Q: Which surface of the target does the binder cover?

A: The binder, an antibody Fv, covers an arginine-rich patch of helices, strands and loops on a MerR family transcriptional regulator from Pseudomonadota. All structures and binding changes here are computed predictions, not laboratory measurements.

Q: These are the sequences, numbered sequentially along each chain.

Target: MKISEAAESSGCHLETIRYYERVGLMPRPHRTASGYREYRDEEVDRLRFITRSRNLGFSLDEIRSLLRLEHNRMLSCAEIDAIAREHLADVRSKVRELNRIARELDRTINACSGGARGQCSILATLREPPPAKRTEKAANVRRTRQA

Starting antibody: VH: EVQLVESGGGLVQPGGSLRLSCAASGFTLSSYDMNWVRQAPGKGLEWVGEIEIKYRSYTTHYAESVKGRFTISRDDSKNSLYLQMNSLKTEDTAVYYCARDQYIFLAPPSELDLFAPWGQGTTVTVSS VL: DIVMTQTPLSLSVTPGQPASISCKSSQSLEEGEGMYALNWVLQKPGQSPQRLIYEASNRASGVPDRFSGSGSGTDFTLKISRVEAEDVGVYYCMQDYRPSTFGQGTKLEIK

This is the structural model for those sequences.
Amino acid sequence: MKISEAAESSGCHLETIRYYERVGLMPRPHRTASGYREYRDEEVDRLRFITRSRNLGFSLDEIRSLLRLEHNRMLSCAEIDAIAREHLADVRSKVRELNRIARELDRTINACSGGARGQCSILATLREPPPAKRTEKAANVRRTRQA
Amino acid sequence: EVQLVESGGGLVQPGGSLRLSCAASGFTLSSYDMNWVRQAPGKGLEWVGEIEIKYRSYTTHYAESVKGRFTISRDDSKNSLYLQMNSLKTEDTAVYYCARDQYIFLAPPSELDLFAPWGQGTTVTVSS
Amino acid sequence: DIVMTQTPLSLSVTPGQPASISCKSSQSLEEGEGMYALNWVLQKPGQSPQRLIYEASNRASGVPDRFSGSGSGTDFTLKISRVEAEDVGVYYCMQDYRPSTFGQGTKLEIK
Repeated sequence: MKISEAAESSGCHLETIRYYERVGLMPRPHRTASGYREYRDEEVDRLRFITRSRNLGFSLDEIRSLLRLEHNRMLSCAEIDAIAREHLADVRSKVRELNRIARELDRTINACSGGARGQCSILATLREPPPAKRTEKAANVRRTRQA
Repeated sequence: EVQLVESGGGLVQPGGSLRLSCAASGFTLSSYDMNWVRQAPGKGLEWVGEIEIKYRSYTTHYAESVKGRFTISRDDSKNSLYLQMNSLKTEDTAVYYCARDQYIFLAPPSELDLFAPWGQGTTVTVSS
Repeated sequence: DIVMTQTPLSLSVTPGQPASISCKSSQSLEEGEGMYALNWVLQKPGQSPQRLIYEASNRASGVPDRFSGSGSGTDFTLKISRVEAEDVGVYYCMQDYRPSTFGQGTKLEIK
């Protein structure tokens, strides 16, 4: 199939397919007798694997490691498990960061009293450092959730 | 450093045979398609042939001028590329280069930015 | 075989000035959807060849950004925005349809 058809079939944008070929996640494309690029079922299946792995939050380097292990030798469950566990730790770290951000937004909204008070606006809060209260604690009152 | 080093050139009579080798260092040969290119004295470059990676079943392609007489092979475990030349003719007289393709397949990340020069060449002279 | 024709065959350039080399193929090099099977190769004096450009416009790793490739169909151009002394040599275009073929080469010299 053509690159545009491979893009439709894999859910991978055409420009992303070209990028994967340049960085070696995808092989050099097959050529027809007329020299036109051709994508076969195995290339489309590889594109789907890469796309699914990206959707699960794997980095391109992690995906490259998985593909290299598969390509160069028989994979052991222990090697795959180690890669998956390292990725899970990374995902949990990102969840902690998102939760920290959510708590900061919640604090910002509550400082504005969630409403129509004329002296507080979310825009003013976002444009300036958090409103300075005269307190003995200059402490950052945000809570960070960590894994 | 990325290097390709050709060897095995020499003087041979018409109808003779010669085997060229290309040793790769500084990169993983198995990740790249490989080419042979030659340059006759005082002439331009001429493509000789190509061998693809294992993923592509080591498929080979040849220029019409050498097809049936030359055979390209590779040994990825030795990081080596070979050109077997049979039924040599005087018009095969040239400097022979091996060259790495620009496409990368599952190479280590450290190889993604490496410059890929051609080899330095080995001279083949076919003369009576 | 696809014939590759380069112009000019010789070019003399003052350092710091731009240079441009044309390559024409006897048939289209399109390999699909705006992609072209054209490469540029430089052979510096006393050295082996090196790839500069692949797929008509992509610089090979380590190639300075003063080199750029463009073109489509049968007409392709290599440009050097500011020629330097190290750029002297013979420039070849090459198509990588099978069998691959080279242009006759363009010798670049410094005035």

What's the predicted effect of heavy-chain L106G on binding?

A: Strongly negative. In the parent, the best design so far, this CDR-H3 leucine rests against target L67 and H71, while its backbone hydrogen-bonds to G24 and R68. Glycine removes the side chain, and the mutant cannot be placed reliably on the target.

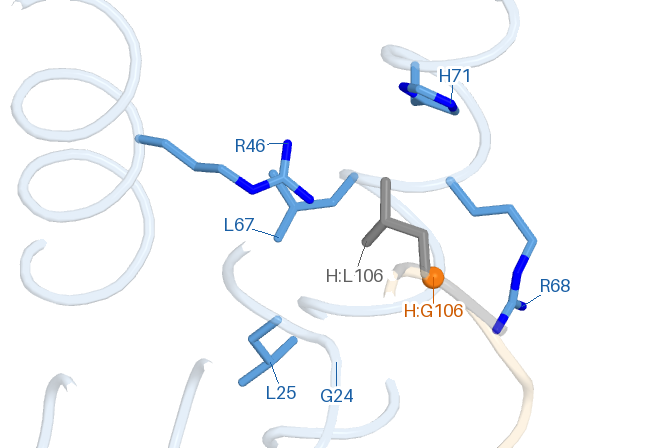
Heavy-chain L106G near target G24, L67, R68 and H71, with the old side chain gray, the new residue orange and the target blue. Dashes in these pictures mark polar contacts in a single prediction; the text goes by what most predictions agree on, which may be fewer bonds.

Q: Is heavy-chain L106Y an upgrade?

A: No, a large predicted downgrade. Tyrosine puts a rigid ring and a hydroxyl where leucine meets the target helix. No trustworthy binding arrangement emerges, so its contacts are unknown.

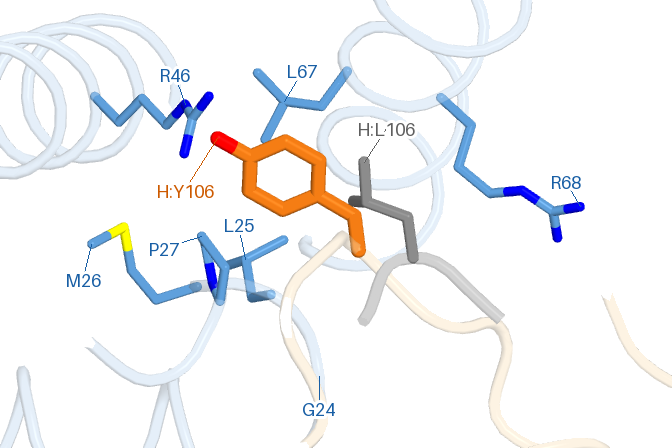
Heavy-chain L106Y near target G24, R46, L67 and R68.

Q: How's binding affected by heavy-chain L106W?

A: Very negatively, in the prediction, and the placement is again uncertain. Since glycine and both aromatics fare badly, the spot beside target L67 and H71 probably suits a medium-sized aliphatic side chain. Leucine stays.

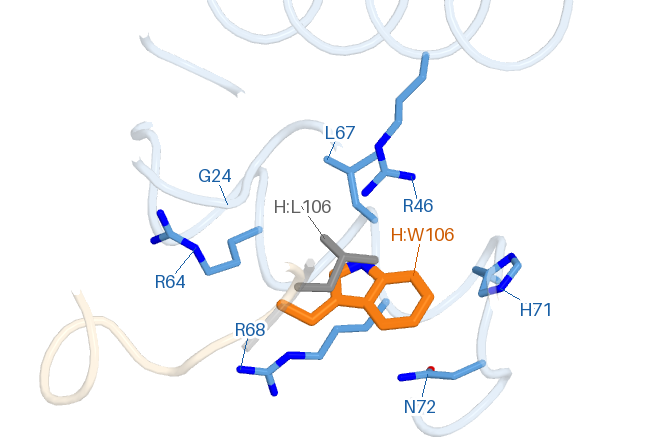
Heavy-chain L106W near target G24, L67, R68 and H71.

Q: Is light-chain P99L predicted to improve on the parent?

A: Yes, an improvement, and it becomes the parent. This CDR-L3 proline has no steady target contact. Leucine lies against target G35, and its backbone hydrogen-bonds to G35 and R31. It may help by supplying both a packing side chain and the backbone NH that proline lacks.

The interface also rearranges. Heavy-chain E50 switches its salt bridge from target R28 to R31, heavy-chain H61 meets R31, and heavy-chain Y55 meets target H71. Heavy-chain D33 loses its salt bridge to R28, and heavy-chain R56 its hydrogen bond to target H30.

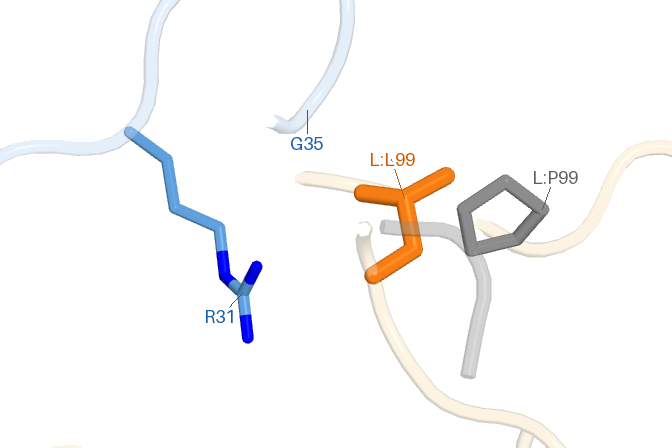
Light-chain P99L beside target R31 and G35, with the old binder overlaid on the new pose.

Q: What's the predicted effect of light-chain D96E?

A: Neutral. Either acid at this CDR-L3 position forms a salt bridge with target R28 and a backbone hydrogen bond to R31. The extra length seems to add nothing, so aspartate stays.

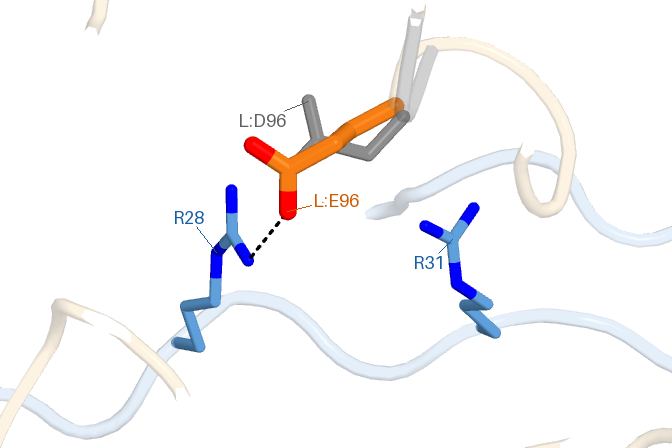
Light-chain D96E beside target R28 and R31.

Q: Is light-chain S100D an upgrade?

A: No, more of a predicted sidegrade. The CDR-L3 serine only grazes target R31, whereas aspartate forms a salt bridge with it, and light-chain Y54 gains contact with target R22. The cost of stripping water from the charges may cancel the gain. The parent is unchanged.

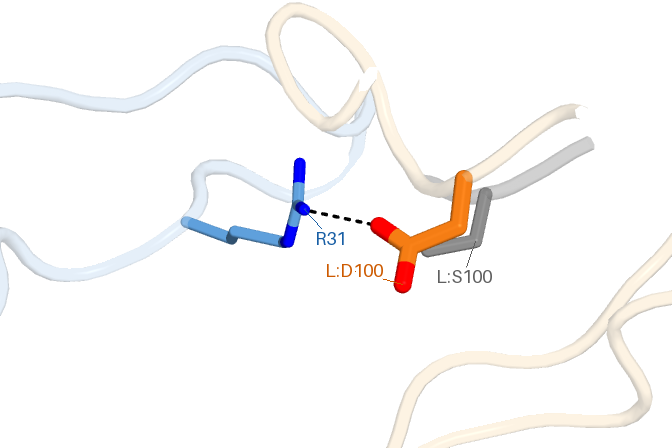
Light-chain S100D beside target R31.

Q: How's predicted binding affected by heavy-chain R56Y?

A: Positively, and the mutation is carried forward. The CDR-H2 arginine touches target P27 and H30, hydrogen-bonds to the R28 backbone and pairs with E43, but sits close to positively charged R40. Tyrosine spreads across target P27, R28, P29, H30, R40 and E43, hydrogen-bonding to the backbones of R28 and H30. Broader packing and relief of repulsion plausibly outweigh the lost salt bridge.

Heavy-chain E52 and T59 also settle against target H30. Heavy-chain Y55 trades packing on target H71 for E43, and heavy-chain L106 loses its backbone bond to target R68.

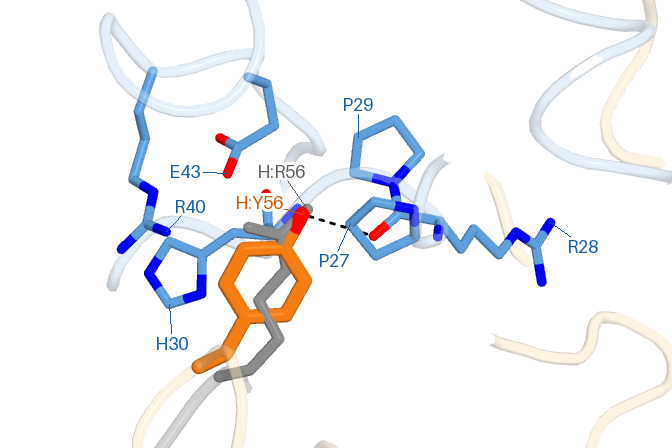
Heavy-chain R56Y among target P27, R28, P29, H30, R40 and E43.

Q: Is light-chain S100D expected to improve on this new parent?

A: No, roughly equal, so serine stays. Aspartate again turns a glancing contact with target R31 into a salt bridge. Heavy-chain L106 regains its bond to target R68, while light-chain Y97 loses a backbone hydrogen bond to R31.

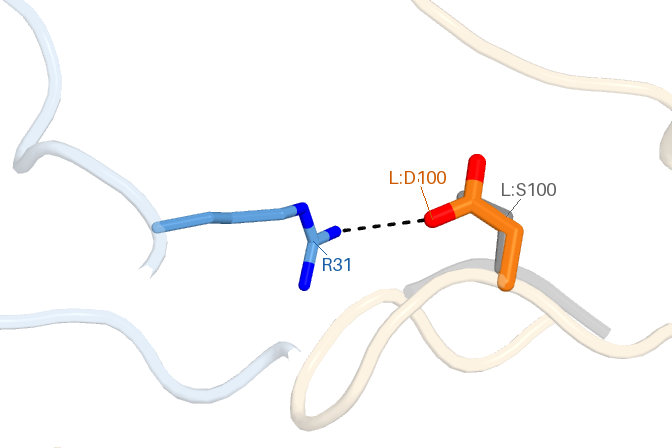
Light-chain S100D next to target R31.

Q: What's the predicted effect of heavy-chain P108D?

A: Neutral. The CDR-H3 proline leans on target R68, while aspartate hardly reaches it and forms no salt bridge despite the opposite charge. That packing appears dispensable, though the parent keeps proline.

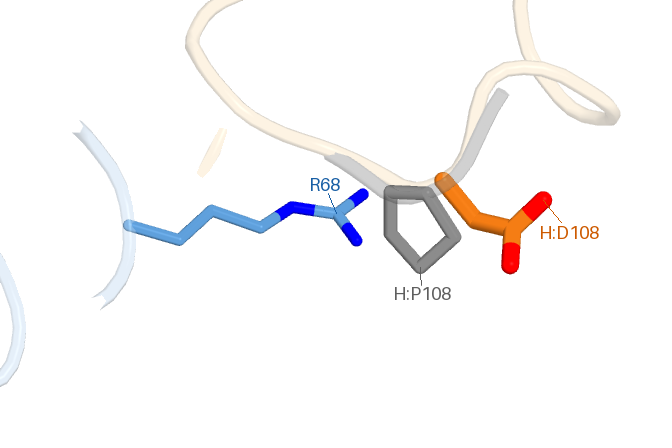
Heavy-chain P108D beside target R68.

Q: Is light-chain M35Q an upgrade?

A: No, a sidegrade in the prediction. The CDR-L1 methionine lies against target L14 and R18, and the more polar glutamine retains only R18. The hydrophobic contact with L14 apparently contributes little. Methionine stays.

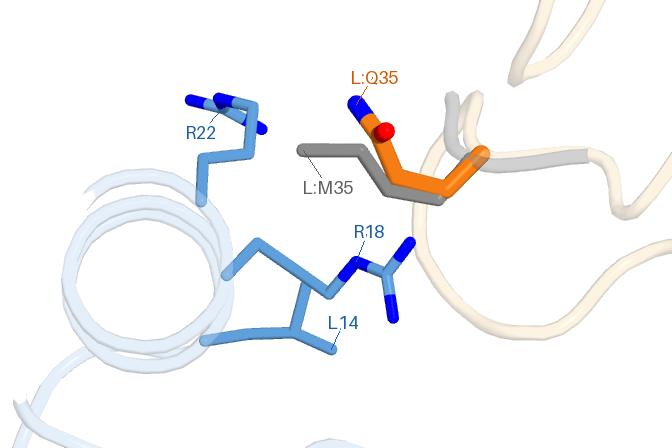
Light-chain M35Q near target L14, R18 and R22.

Q: How's modelled binding affected by heavy-chain Y103F?

A: It isn't, really. The CDR-H3 tyrosine contacts target E21 and R28, while phenylalanine contacts R22 and R28. The bond from heavy-chain L106 to target R68 returns. The hydroxyl looks optional, but tyrosine remains.

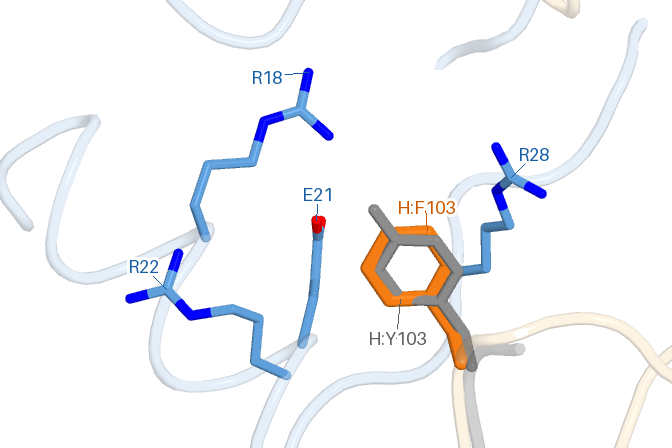
Heavy-chain Y103F near target E21, R22 and R28.

Q: Is light-chain L99T predicted to improve on the parent?

A: No, a step backward, so leucine stays. Threonine keeps the backbone hydrogen bonds to target R31 and G35 but no longer packs against G35. Heavy-chain E50 gains packing on R31 and heavy-chain L106 recovers its bond to target R68, without making up the difference. Neither threonine nor proline covers G35, suggesting that leucine's larger nonpolar side chain matters.

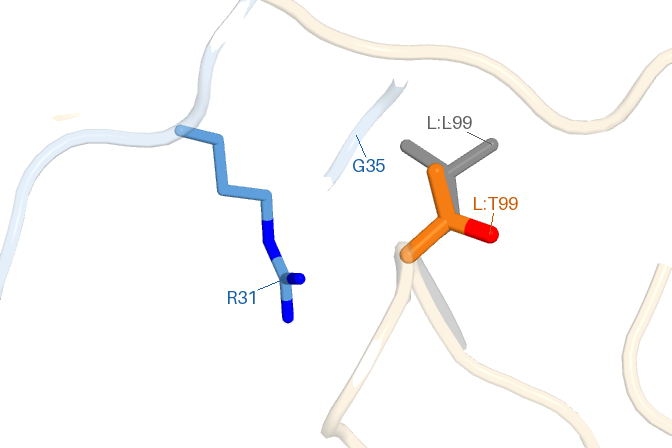
Light-chain L99T beside target R31 and G35.

Q: What's the expected effect of light-chain E31Y?

A: Neutral, and glutamate stays. Its salt bridge from CDR-L1 to target R18 gives way to a tyrosine that just brushes target I3, and light-chain Y97 loses its bond to target R31. The contacts don't explain why these losses cost so little.

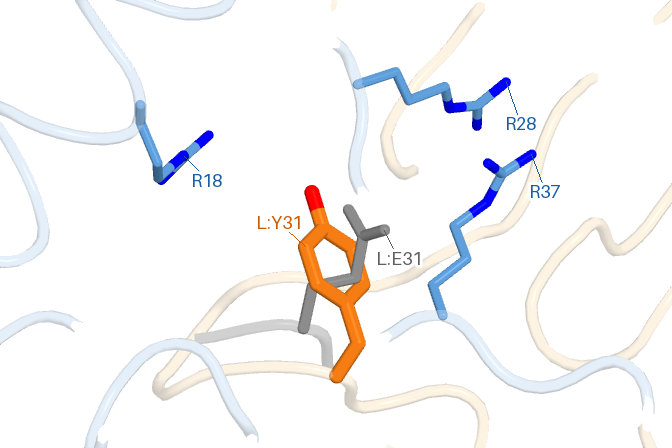
Light-chain E31Y near target R18, R28 and R37.

Q: Is heavy-chain A107G an upgrade?

A: No, a predicted sidegrade. Both residues only skim target R64 and R68 from CDR-H3, so the methyl group probably does little. Neighboring heavy-chain L106 regains its bond to R68, but the parent keeps alanine.

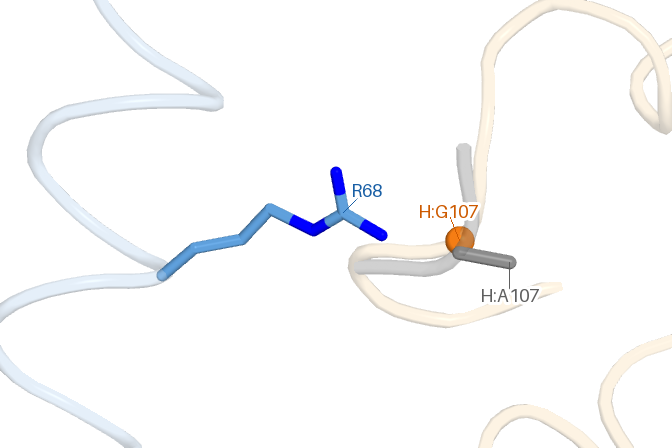
Heavy-chain A107G beside target R68.

Q: How's predicted binding affected by light-chain E55D?

A: Hardly at all. The CDR-L2 glutamate makes only faint contact with target R22, and the shorter aspartate has no lasting contact. There seems little to lose here, and glutamate remains.

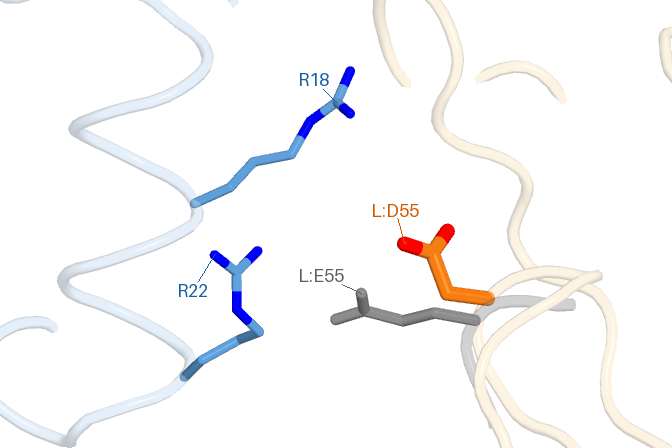
Light-chain E55D near target R18 and R22.

Q: Is heavy-chain L112V predicted to improve on the parent?

A: No, roughly equal. The CDR-H3 leucine sits against target V23, whereas the shorter valine scarcely reaches V23 or R22. This hydrophobic contact looks secondary. Leucine stays.

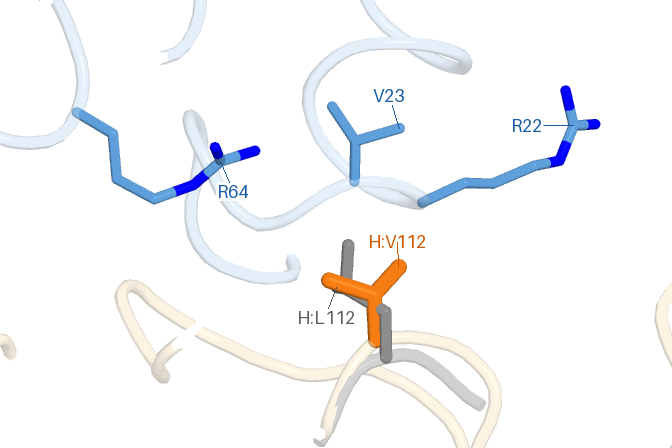
Heavy-chain L112V near target R22, V23 and R64.

Q: What's the predicted effect of heavy-chain E52Q?

A: Neutral. The CDR-H2 glutamate rests on target H30 and hydrogen-bonds to both H30 and the R31 backbone. Glutamine keeps only the H30 hydrogen bond, while heavy-chain L106 regains its bond to target R68. The charge seems unnecessary, but glutamate is retained.

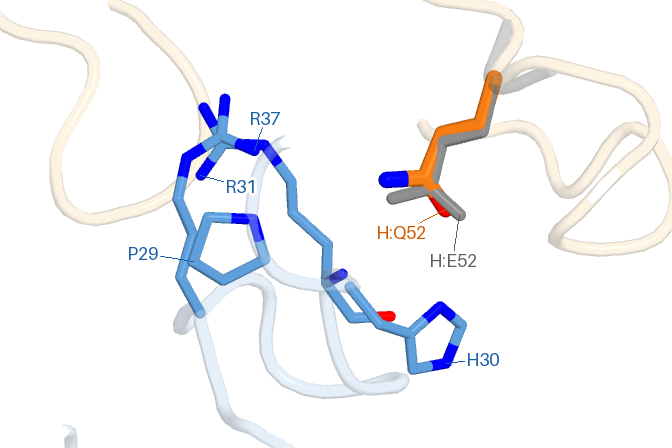
Heavy-chain E52Q near target P29, H30, R31 and R37.

Q: Which design ranks best overall?

A: The one carrying light-chain P99L and heavy-chain R56Y. It is predicted to be far better than the start, with moderate confidence in its interface.

Its sequence: VH: EVQLVESGGGLVQPGGSLRLSCAASGFTLSSYDMNWVRQAPGKGLEWVGEIEIKYYSYTTHYAESVKGRFTISRDDSKNSLYLQMNSLKTEDTAVYYCARDQYIFLAPPSELDLFAPWGQGTTVTVSS VL: DIVMTQTPLSLSVTPGQPASISCKSSQSLEEGEGMYALNWVLQKPGQSPQRLIYEASNRASGVPDRFSGSGSGTDFTLKISRVEAEDVGVYYCMQDYRLSTFGQGTKLEIK

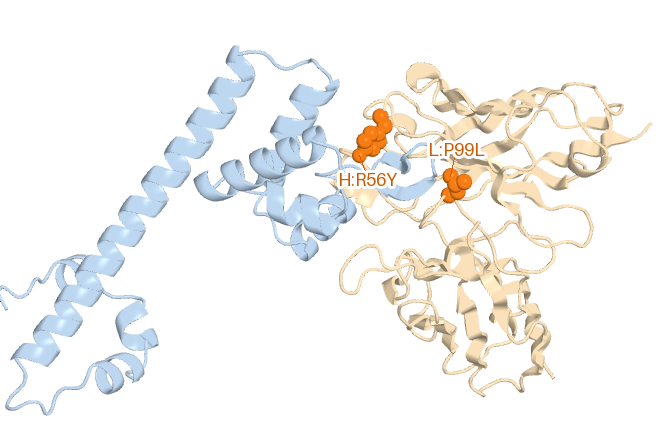
The whole complex, with the target pale blue, the binder pale orange, and light-chain L99 and heavy-chain Y56 as orange spheres.

Q: What does this target want from a binder?

A: The predictions favor well-fitted packing supported by hydrogen bonds to the target's backbone. That means leucine at heavy-chain 106 against target L67, R68 and H71, tyrosine at heavy-chain 56 along target P27 to H30, and leucine at light-chain 99 over target G35. Around them, heavy-chain F105 covers target L25 to P27 and R46, heavy-chain D101 and light-chain D96 pair with target R28, and heavy-chain E50 pairs with target R31, though no mutant isolates the value of that ring or those charges.

The predictions disfavor glycine or large aromatics at heavy-chain 106, proline or threonine at light-chain 99, and arginine at heavy-chain 56 beside target R40. Despite the target's many arginines, adding an acid at light-chain 100 or heavy-chain 108 brings no predicted gain.